# Designing a minibinder for the protease Prp

The target is the ribosomal processing cysteine protease Prp from Eubacteriales.

Target sequence: MIAITVYQNSKGHKIGFKSKGHAGFADSGYDIICAGVSALVINFINSAEELCHAEYSLDTDEETGMIDYRLDKPATGDVALLMDSMILGLKGIQRDYGNEYIILDFKEV

Starting binder: VRPGETKRARQLRIRKRLARRGKRDLRGMLRWLRENPVEPRLRRIAEAAIRAQIRQFDAVVRR

Here is the predicted structure of the unmutated complex.
Amino acid sequence: MIAITVYQNSKGHKIGFKSKGHAGFADSGYDIICAGVSALVINFINSAEELCHAEYSLDTDEETGMIDYRLDKPATGDVALLMDSMILGLKGIQRDYGNEYIILDFKEV
Amino acid sequence: VRPGETKRARQLRIRKRLARRGKRDLRGMLRWLRENPVEPRLRRIAEAAIRAQIRQFDAVVRR
């Protein structure tokens, strides 16, 4: 199971996310759900950097597959659109494959 | 965090690590497409899109 927590402030602006775990849909190297999630998440990180010049902190843990992404300021404008686009795609994967493989959760911080 | 490493350098190092992970995962999707019955036109389109994304991740690795 992949667990993704999206963090938002009291005004509803997204401030980051943490992703961890593995879908367990298939063996390592054949897991199309892991591949879809990786493509969406990593493409967001790259796009926010290269297209929007977002300021952020980023950490990973190779053993758990953990990604911890935090914006220096709440997402607005183009960065918010890019993050919402990633979330839309992740919700689509969750809808199509179910909570056994991916859970998307939202937390106010 | 490595001693003396700037924030920008650390971000790039981690982005490269994630890009390598993304390439591995997408290659797994290519293997899945090869090993499962998929309509030939859909397979061709999907493989081209996946390879294009792998190329974008590889560009990050090479920075």

All structures and outcomes here come from computation, not experiment.

## Helix 1 and the target's strand edge

Problem 1: How does Q11→F + Q53→N affect the starting binder, our first baseline?

Solution: It probably underperforms by a wide margin and is dropped. Binder Q11 hydrogen-bonds to the backbone of target Y56, while Q53 only grazes target N43. Phenylalanine's side chain cannot make that bond, but the variant has no reliable model to settle the cause.

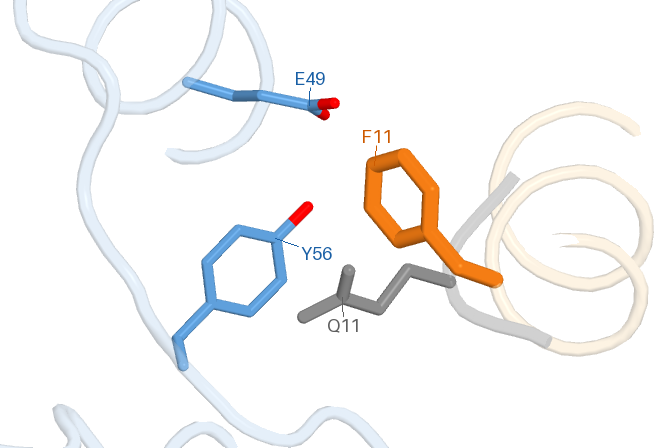
Q11→F near target E49 and Y56, with the old side chain gray, the new one orange and target residues blue. In every panel, a dashed line is a polar contact in that particular model; the text counts only contacts that most of the models share.

Problem 2: Is Q11→M + F57→W predicted to bind worse than the baseline?

Solution: No, about equally, so the baseline stays. Binder M11 trades the backbone bond for packing along target Y56, S57 and L58. W57 keeps its predecessor's contact with target I42 and adds A39. Extra packing may offset the lost bond.

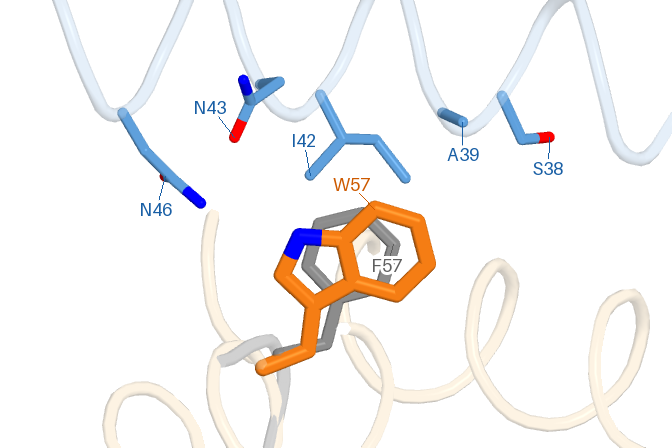
F57→W beside target A39 and I42.

Problem 3: Is K7→D + L26→Y + R63→Q tolerated without loss of predicted affinity?

Solution: No, predicted affinity falls, and the variant is discarded. Binder K7 and R63 form salt bridges with target D72 and E50, while L26 skims target A35. The new placement is uncertain, but neither bridge can survive, and aspartate may repel D72.

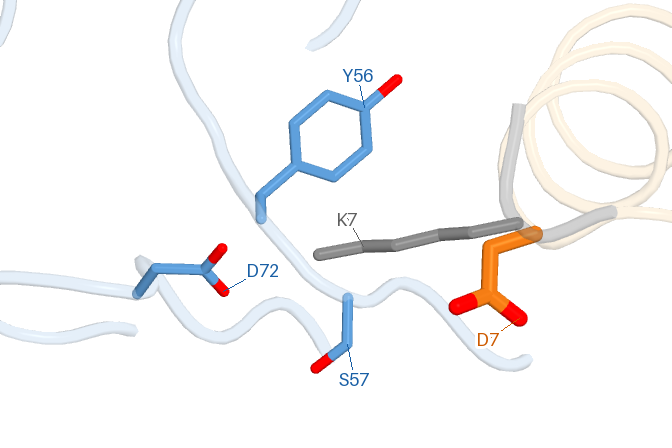
K7→D near target Y56 and D72.

Problem 4: Would K7→R + Q11→L be worth keeping?

Solution: Yes, predicted binding improves, making this the baseline. Binder R7 preserves lysine's links to target D72 and the Y56 backbone. L11 gives up a hydrogen bond to lie against target Y56, S57 and L58. Either arginine's reach or leucine's nonpolar surface could be responsible.

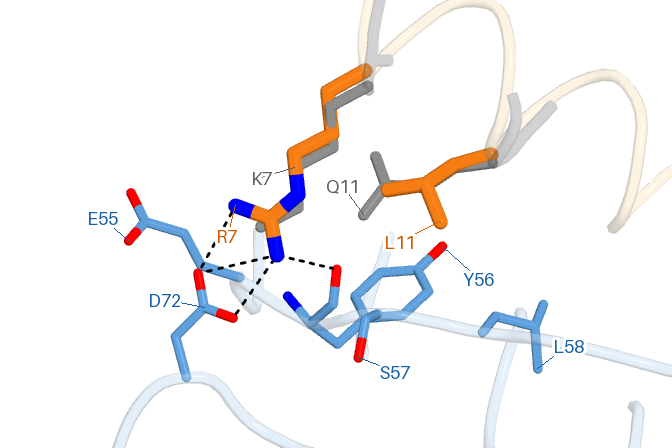
K7→R + Q11→L beside target Y56, S57, L58 and D72.

## The hydrophobic centre and its rim

Problem 5: Is L11→S + I14→V + L18→R + E35→P favourable or unfavourable?

Solution: Strongly unfavourable by prediction, so it is dropped. Binder L11, I14 and L18 all touch target L58, and L18 also meets I42, T60 and I67. No dependable complex emerges. Smaller side chains and a buried charge could spoil this patch, while proline could distort the helix.

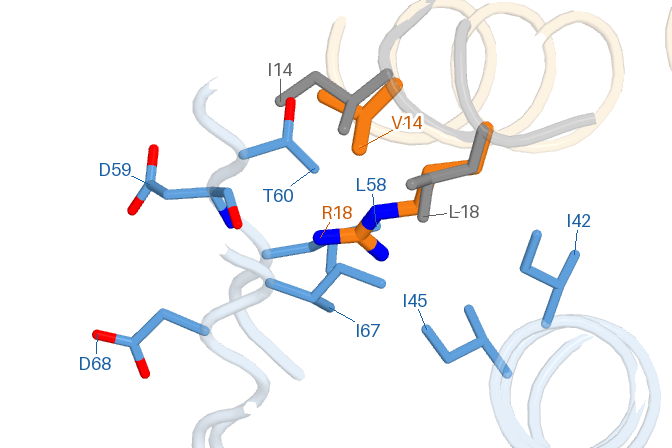
L18→R + I14→V laid onto the earlier design's pose, near target I42, L58, T60 and I67.

Problem 6: How does D25→T + F57→V compare with the baseline?

Solution: It probably does far worse and is set aside. Binder D25 hydrogen-bonds to target S38, and F57 covers target A39 and I42. The short, branched replacements may fail to reproduce these contacts, though the variant cannot be placed with confidence.

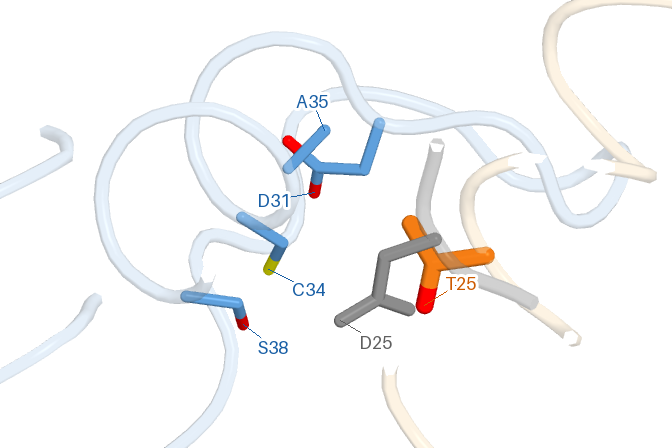
D25→T near target A35 and S38.

Problem 7: Is R7→K + R10→Y expected to bind worse?

Solution: Yes, so both arginines stay. Binder K7 makes the same contacts as R7. Y10 still bonds to the backbone of target L58, but replaces a salt bridge to D59 with a hydrogen bond. These modest differences do not clearly explain the decline.

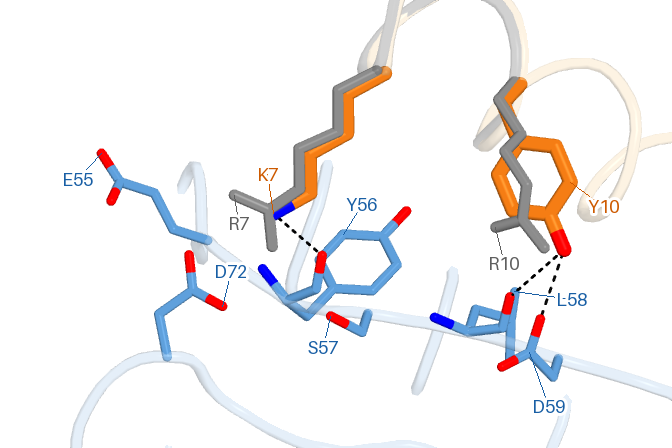
R7→K + R10→Y beside target Y56, L58, D59 and D72.

Problem 8: Can the binder take L11→N + A19→S without losing predicted affinity?

Solution: Yes, predicted affinity even improves, and both substitutions carry forward. Binder N11 restores the bond to target Y56's backbone. S19 bonds to target N46, where alanine had no lasting contact. Binder V60 also gains packing against N46, while R21 loses some against target G65. Either new hydrogen bond could explain the gain.

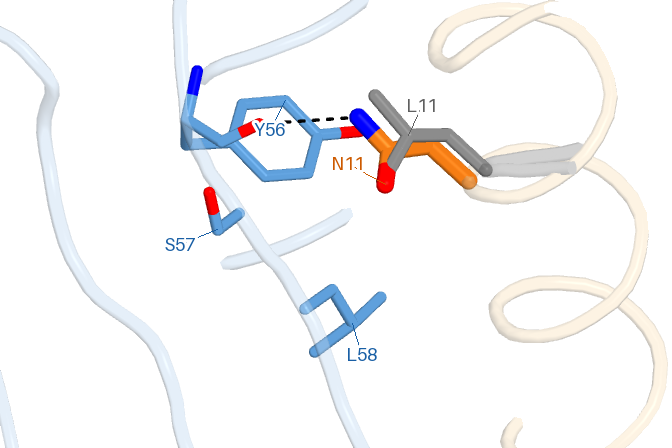
L11→N beside target Y56, S57 and L58.

## The target's helix face and flanking acids

Problem 9: Would G22→M + V60→Q + R63→Y be worth adopting?

Solution: No, predicted binding declines sharply. Binder M22 spreads across target A35, S38, A39 and I42, and Q60 bonds to target N43 and N46. However, Y63 forfeits the salt bridge to target E50, and binder L18, R21 and D25 each lose a contact. Replacing tiny glycine may push its neighbours out of position.

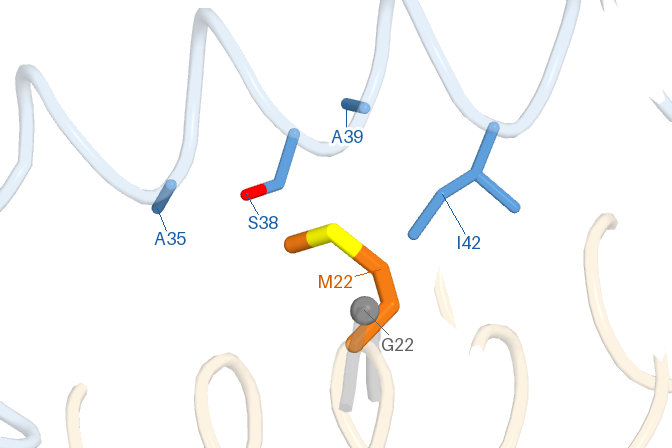
G22→M beside target A35, S38, A39 and I42.

Problem 10: Is N11→F + N36→Y + F57→S + V60→K favourable or unfavourable?

Solution: Very unfavourable in the computation, so nothing is kept. Binder N11, F57 and V60 normally meet target Y56, I42 and N46 respectively, while N36 has no regular partner. Losing the backbone bond and hydrophobic cover plausibly hurts, but there is no trustworthy structure to check.

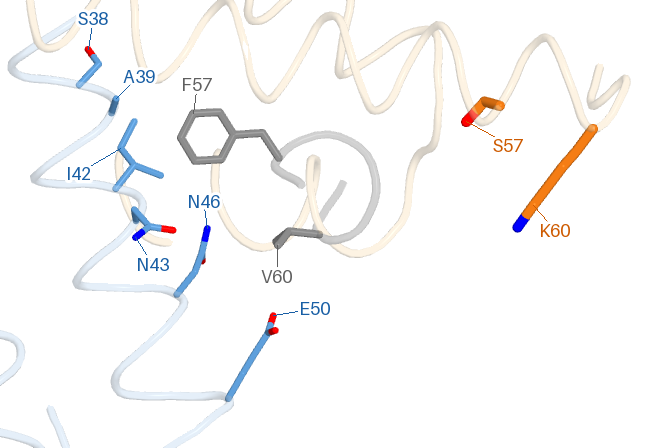
F57→S + V60→K laid onto the earlier design's pose, near target A39, I42 and N46.

Problem 11: How does R10→H + E35→D + L42→A + R63→Q affect the binder?

Solution: It probably outperforms the baseline and replaces it. Binder H10 and Q63 exchange salt bridges for hydrogen bonds to target D59 and E50, and H10 retains the L58 backbone bond. Binder D35 newly bonds to target Y30, while binder position 42 stays clear of the interface. Those two bridges appear dispensable here, though no substitution earns individual credit.

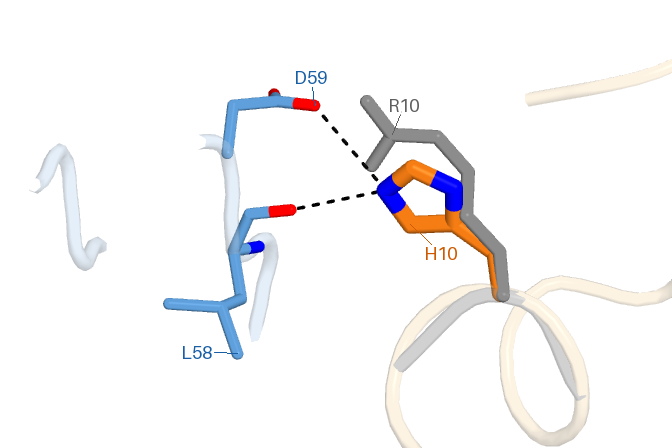
R10→H beside target L58 and D59.

## Along the helix from target I32

Problem 12: Is M29→A + R44→A + R51→H predicted to bind worse?

Solution: No, better, and this becomes the baseline. Binder A29 keeps target I32 but releases A35, and binder positions 44 and 51 make no steady contact before or after. Binder W32 now reaches target S28 and Q53 reaches A39, while some contacts with target Y30 fade. The smaller side chain may let the helix settle differently.

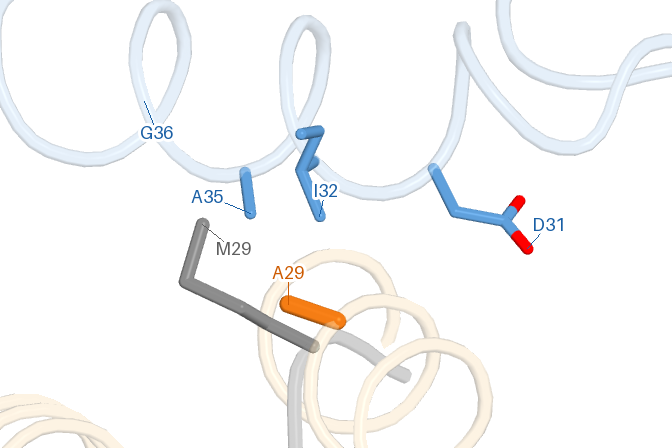
M29→A near target I32 and A35.

Problem 13: Does predicted affinity survive R15→K + L26→N + R31→E + F57→L?

Solution: No, it drops steeply, so the baseline holds. Binder K15 moves its salt bridge from target E50 to E49 and packs less broadly than arginine, and S19 loses its bond to target N46. Binder L57 still touches target I42, while N26 and E31 offer little contact. A weakened network around N46 is one possible cause.

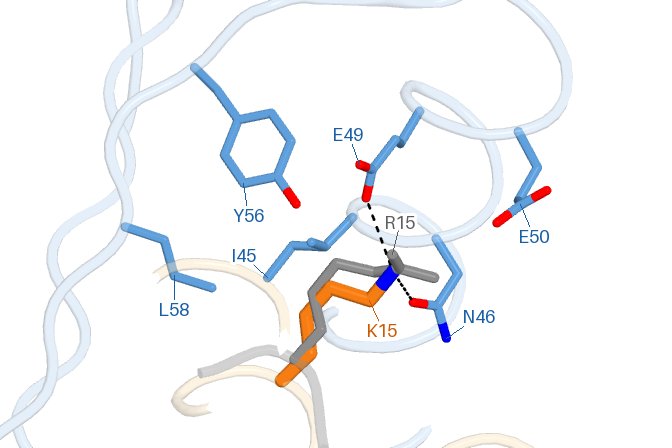
R15→K near target I45, N46, E49 and E50.

Problem 14: Would A29→I + F57→S be worth keeping?

Solution: No, modelled binding is much weaker. Binder I29 adds contact with target A35, but S57 leaves target I42 and binder W32 slips off target S28 and I32. Both the missing ring and crowding at position 29 could contribute.

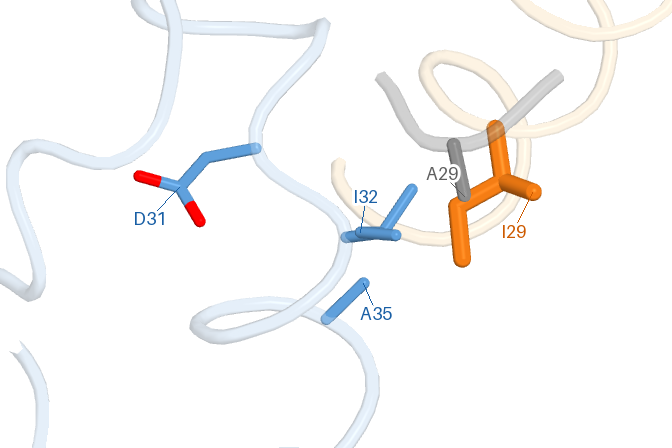
A29→I near target D31, I32 and A35.

Problem 15: Is H10→M + S19→H + A29→H favourable or unfavourable?

Solution: Unfavourable by prediction, and it is not retained. Binder M10 loses the hydrogen bonds to target L58 and D59, a plausible cost of going nonpolar. H19 still bonds to target N46, and H29 touches target I32 and A35. Elsewhere, binder Q63 lets go of target E50 while R24 pairs with target E62.

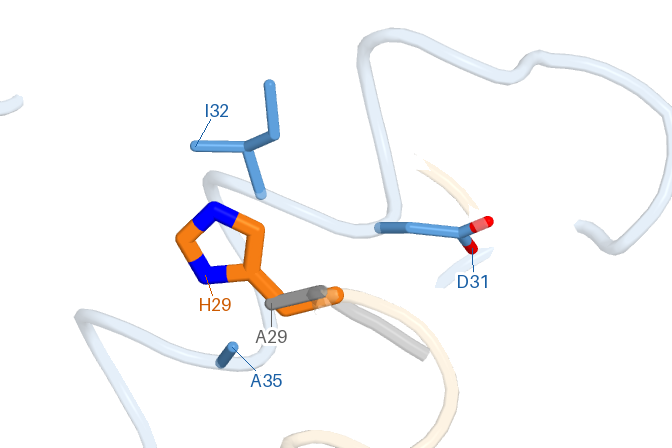
A29→H near target D31, I32 and A35.

## The outer surface and the strand edge

Problem 16: How does E39→D + R55→A + R62→A compare with the baseline?

Solution: It probably matches it, so this round leaves the baseline unchanged. None of these binder positions steadily engages the target in either form, which fits a neutral result. Binder W32 loses contact with target S28 at little apparent cost.

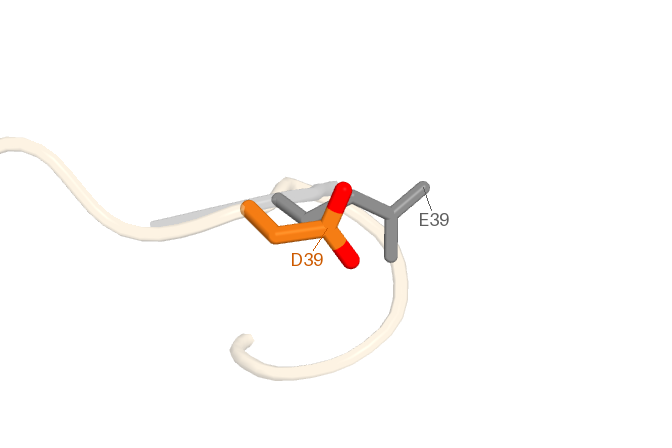
E39→D, with no target residue close enough to draw.

Problem 17: Is R7→A + R15→Q + F57→Y + V60→I expected to bind worse?

Solution: Yes, and it is discarded. Binder A7 abandons target Y56 and D72, and Q15 turns the salt bridge with target E50 into a hydrogen bond. Y57 keeps target I42, and I60 touches target N46 and E50. That packing seemingly cannot repay the loss of the arginines.

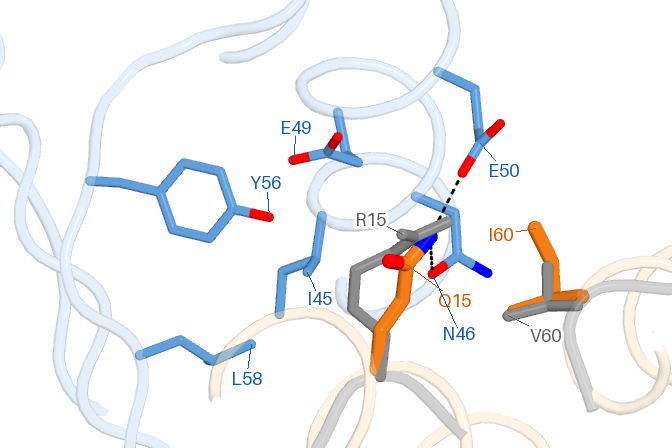
R15→Q + V60→I near target N46, E49 and E50.

Problem 18: Is N11→E + I14→A tolerated without loss of predicted affinity?

Solution: No, predicted affinity falls, and the baseline stays. Binder E11 loses the bond to target Y56's backbone and brings negative charge near target E49, although binder R8 gains a bridge to that acid. A14 keeps target L58 but no longer reaches T60. Repulsion and thinner packing may both matter.

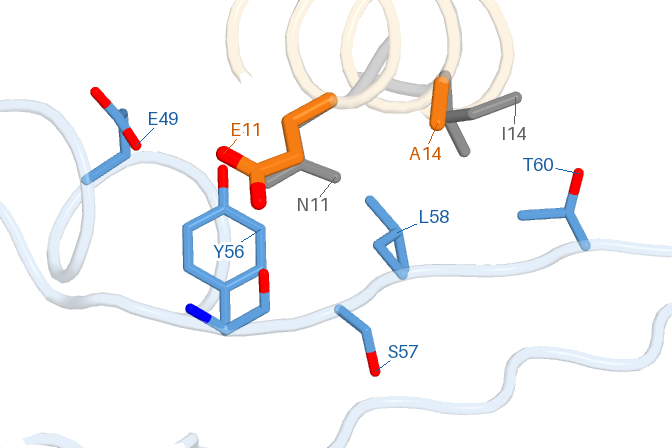
N11→E + I14→A near target E49, Y56, L58 and T60.

## The whole interface

The best design comes from round 12 and is predicted to bind far better than the start. It carries K7→R + R10→H + Q11→N + A19→S + M29→A + E35→D + L42→A + R44→A + R51→H + R63→Q.

Final binder: VRPGETRRAHNLRIRKRLSRRGKRDLRGALRWLRDNPVEPRARAIAEAAIHAQIRQFDAVVRQ

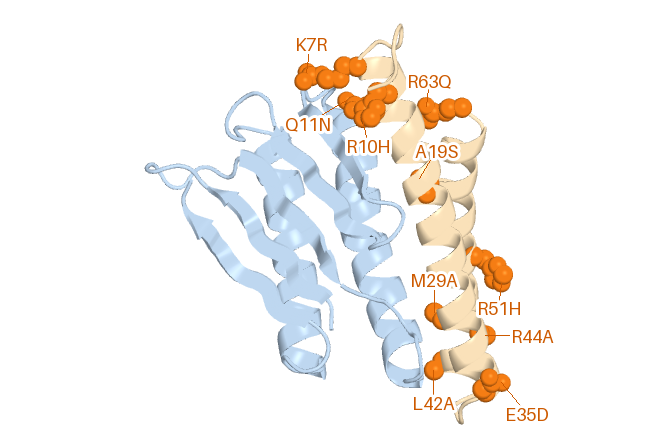
The final complex, with the target pale blue, the binder pale orange and side chains that differ from the start as orange spheres.

Every round changes several positions, so preferences for single residues remain inferences. Along the target's strand, the predictions favour hydrogen-bond donors: binder R7 and N11 for the backbone of target Y56, and H10 for that of L58. Positive charge seems useful at binder R7, facing target D72, and at R15, facing target E50. Binder S19 joins R15 in bonding to target N46, while neutral polar residues suffice at positions 10 and 63.

In the centre, the predictions favour substantial nonpolar side chains, with binder I14 and L18 over target L58 and T60, and L18 and an aromatic residue at 57 over target I42. Further along, the best model keeps binder R21 bonded to target G65's backbone, D25 bonded to target S38, and W32 and a small A29 against target I32.

The predictions argue against acids at binder positions 7 and 11, charge at 18, phenylalanine at 11, bulk at 22 and small side chains at 57. They also discourage adding contacts at the expense of those already in place.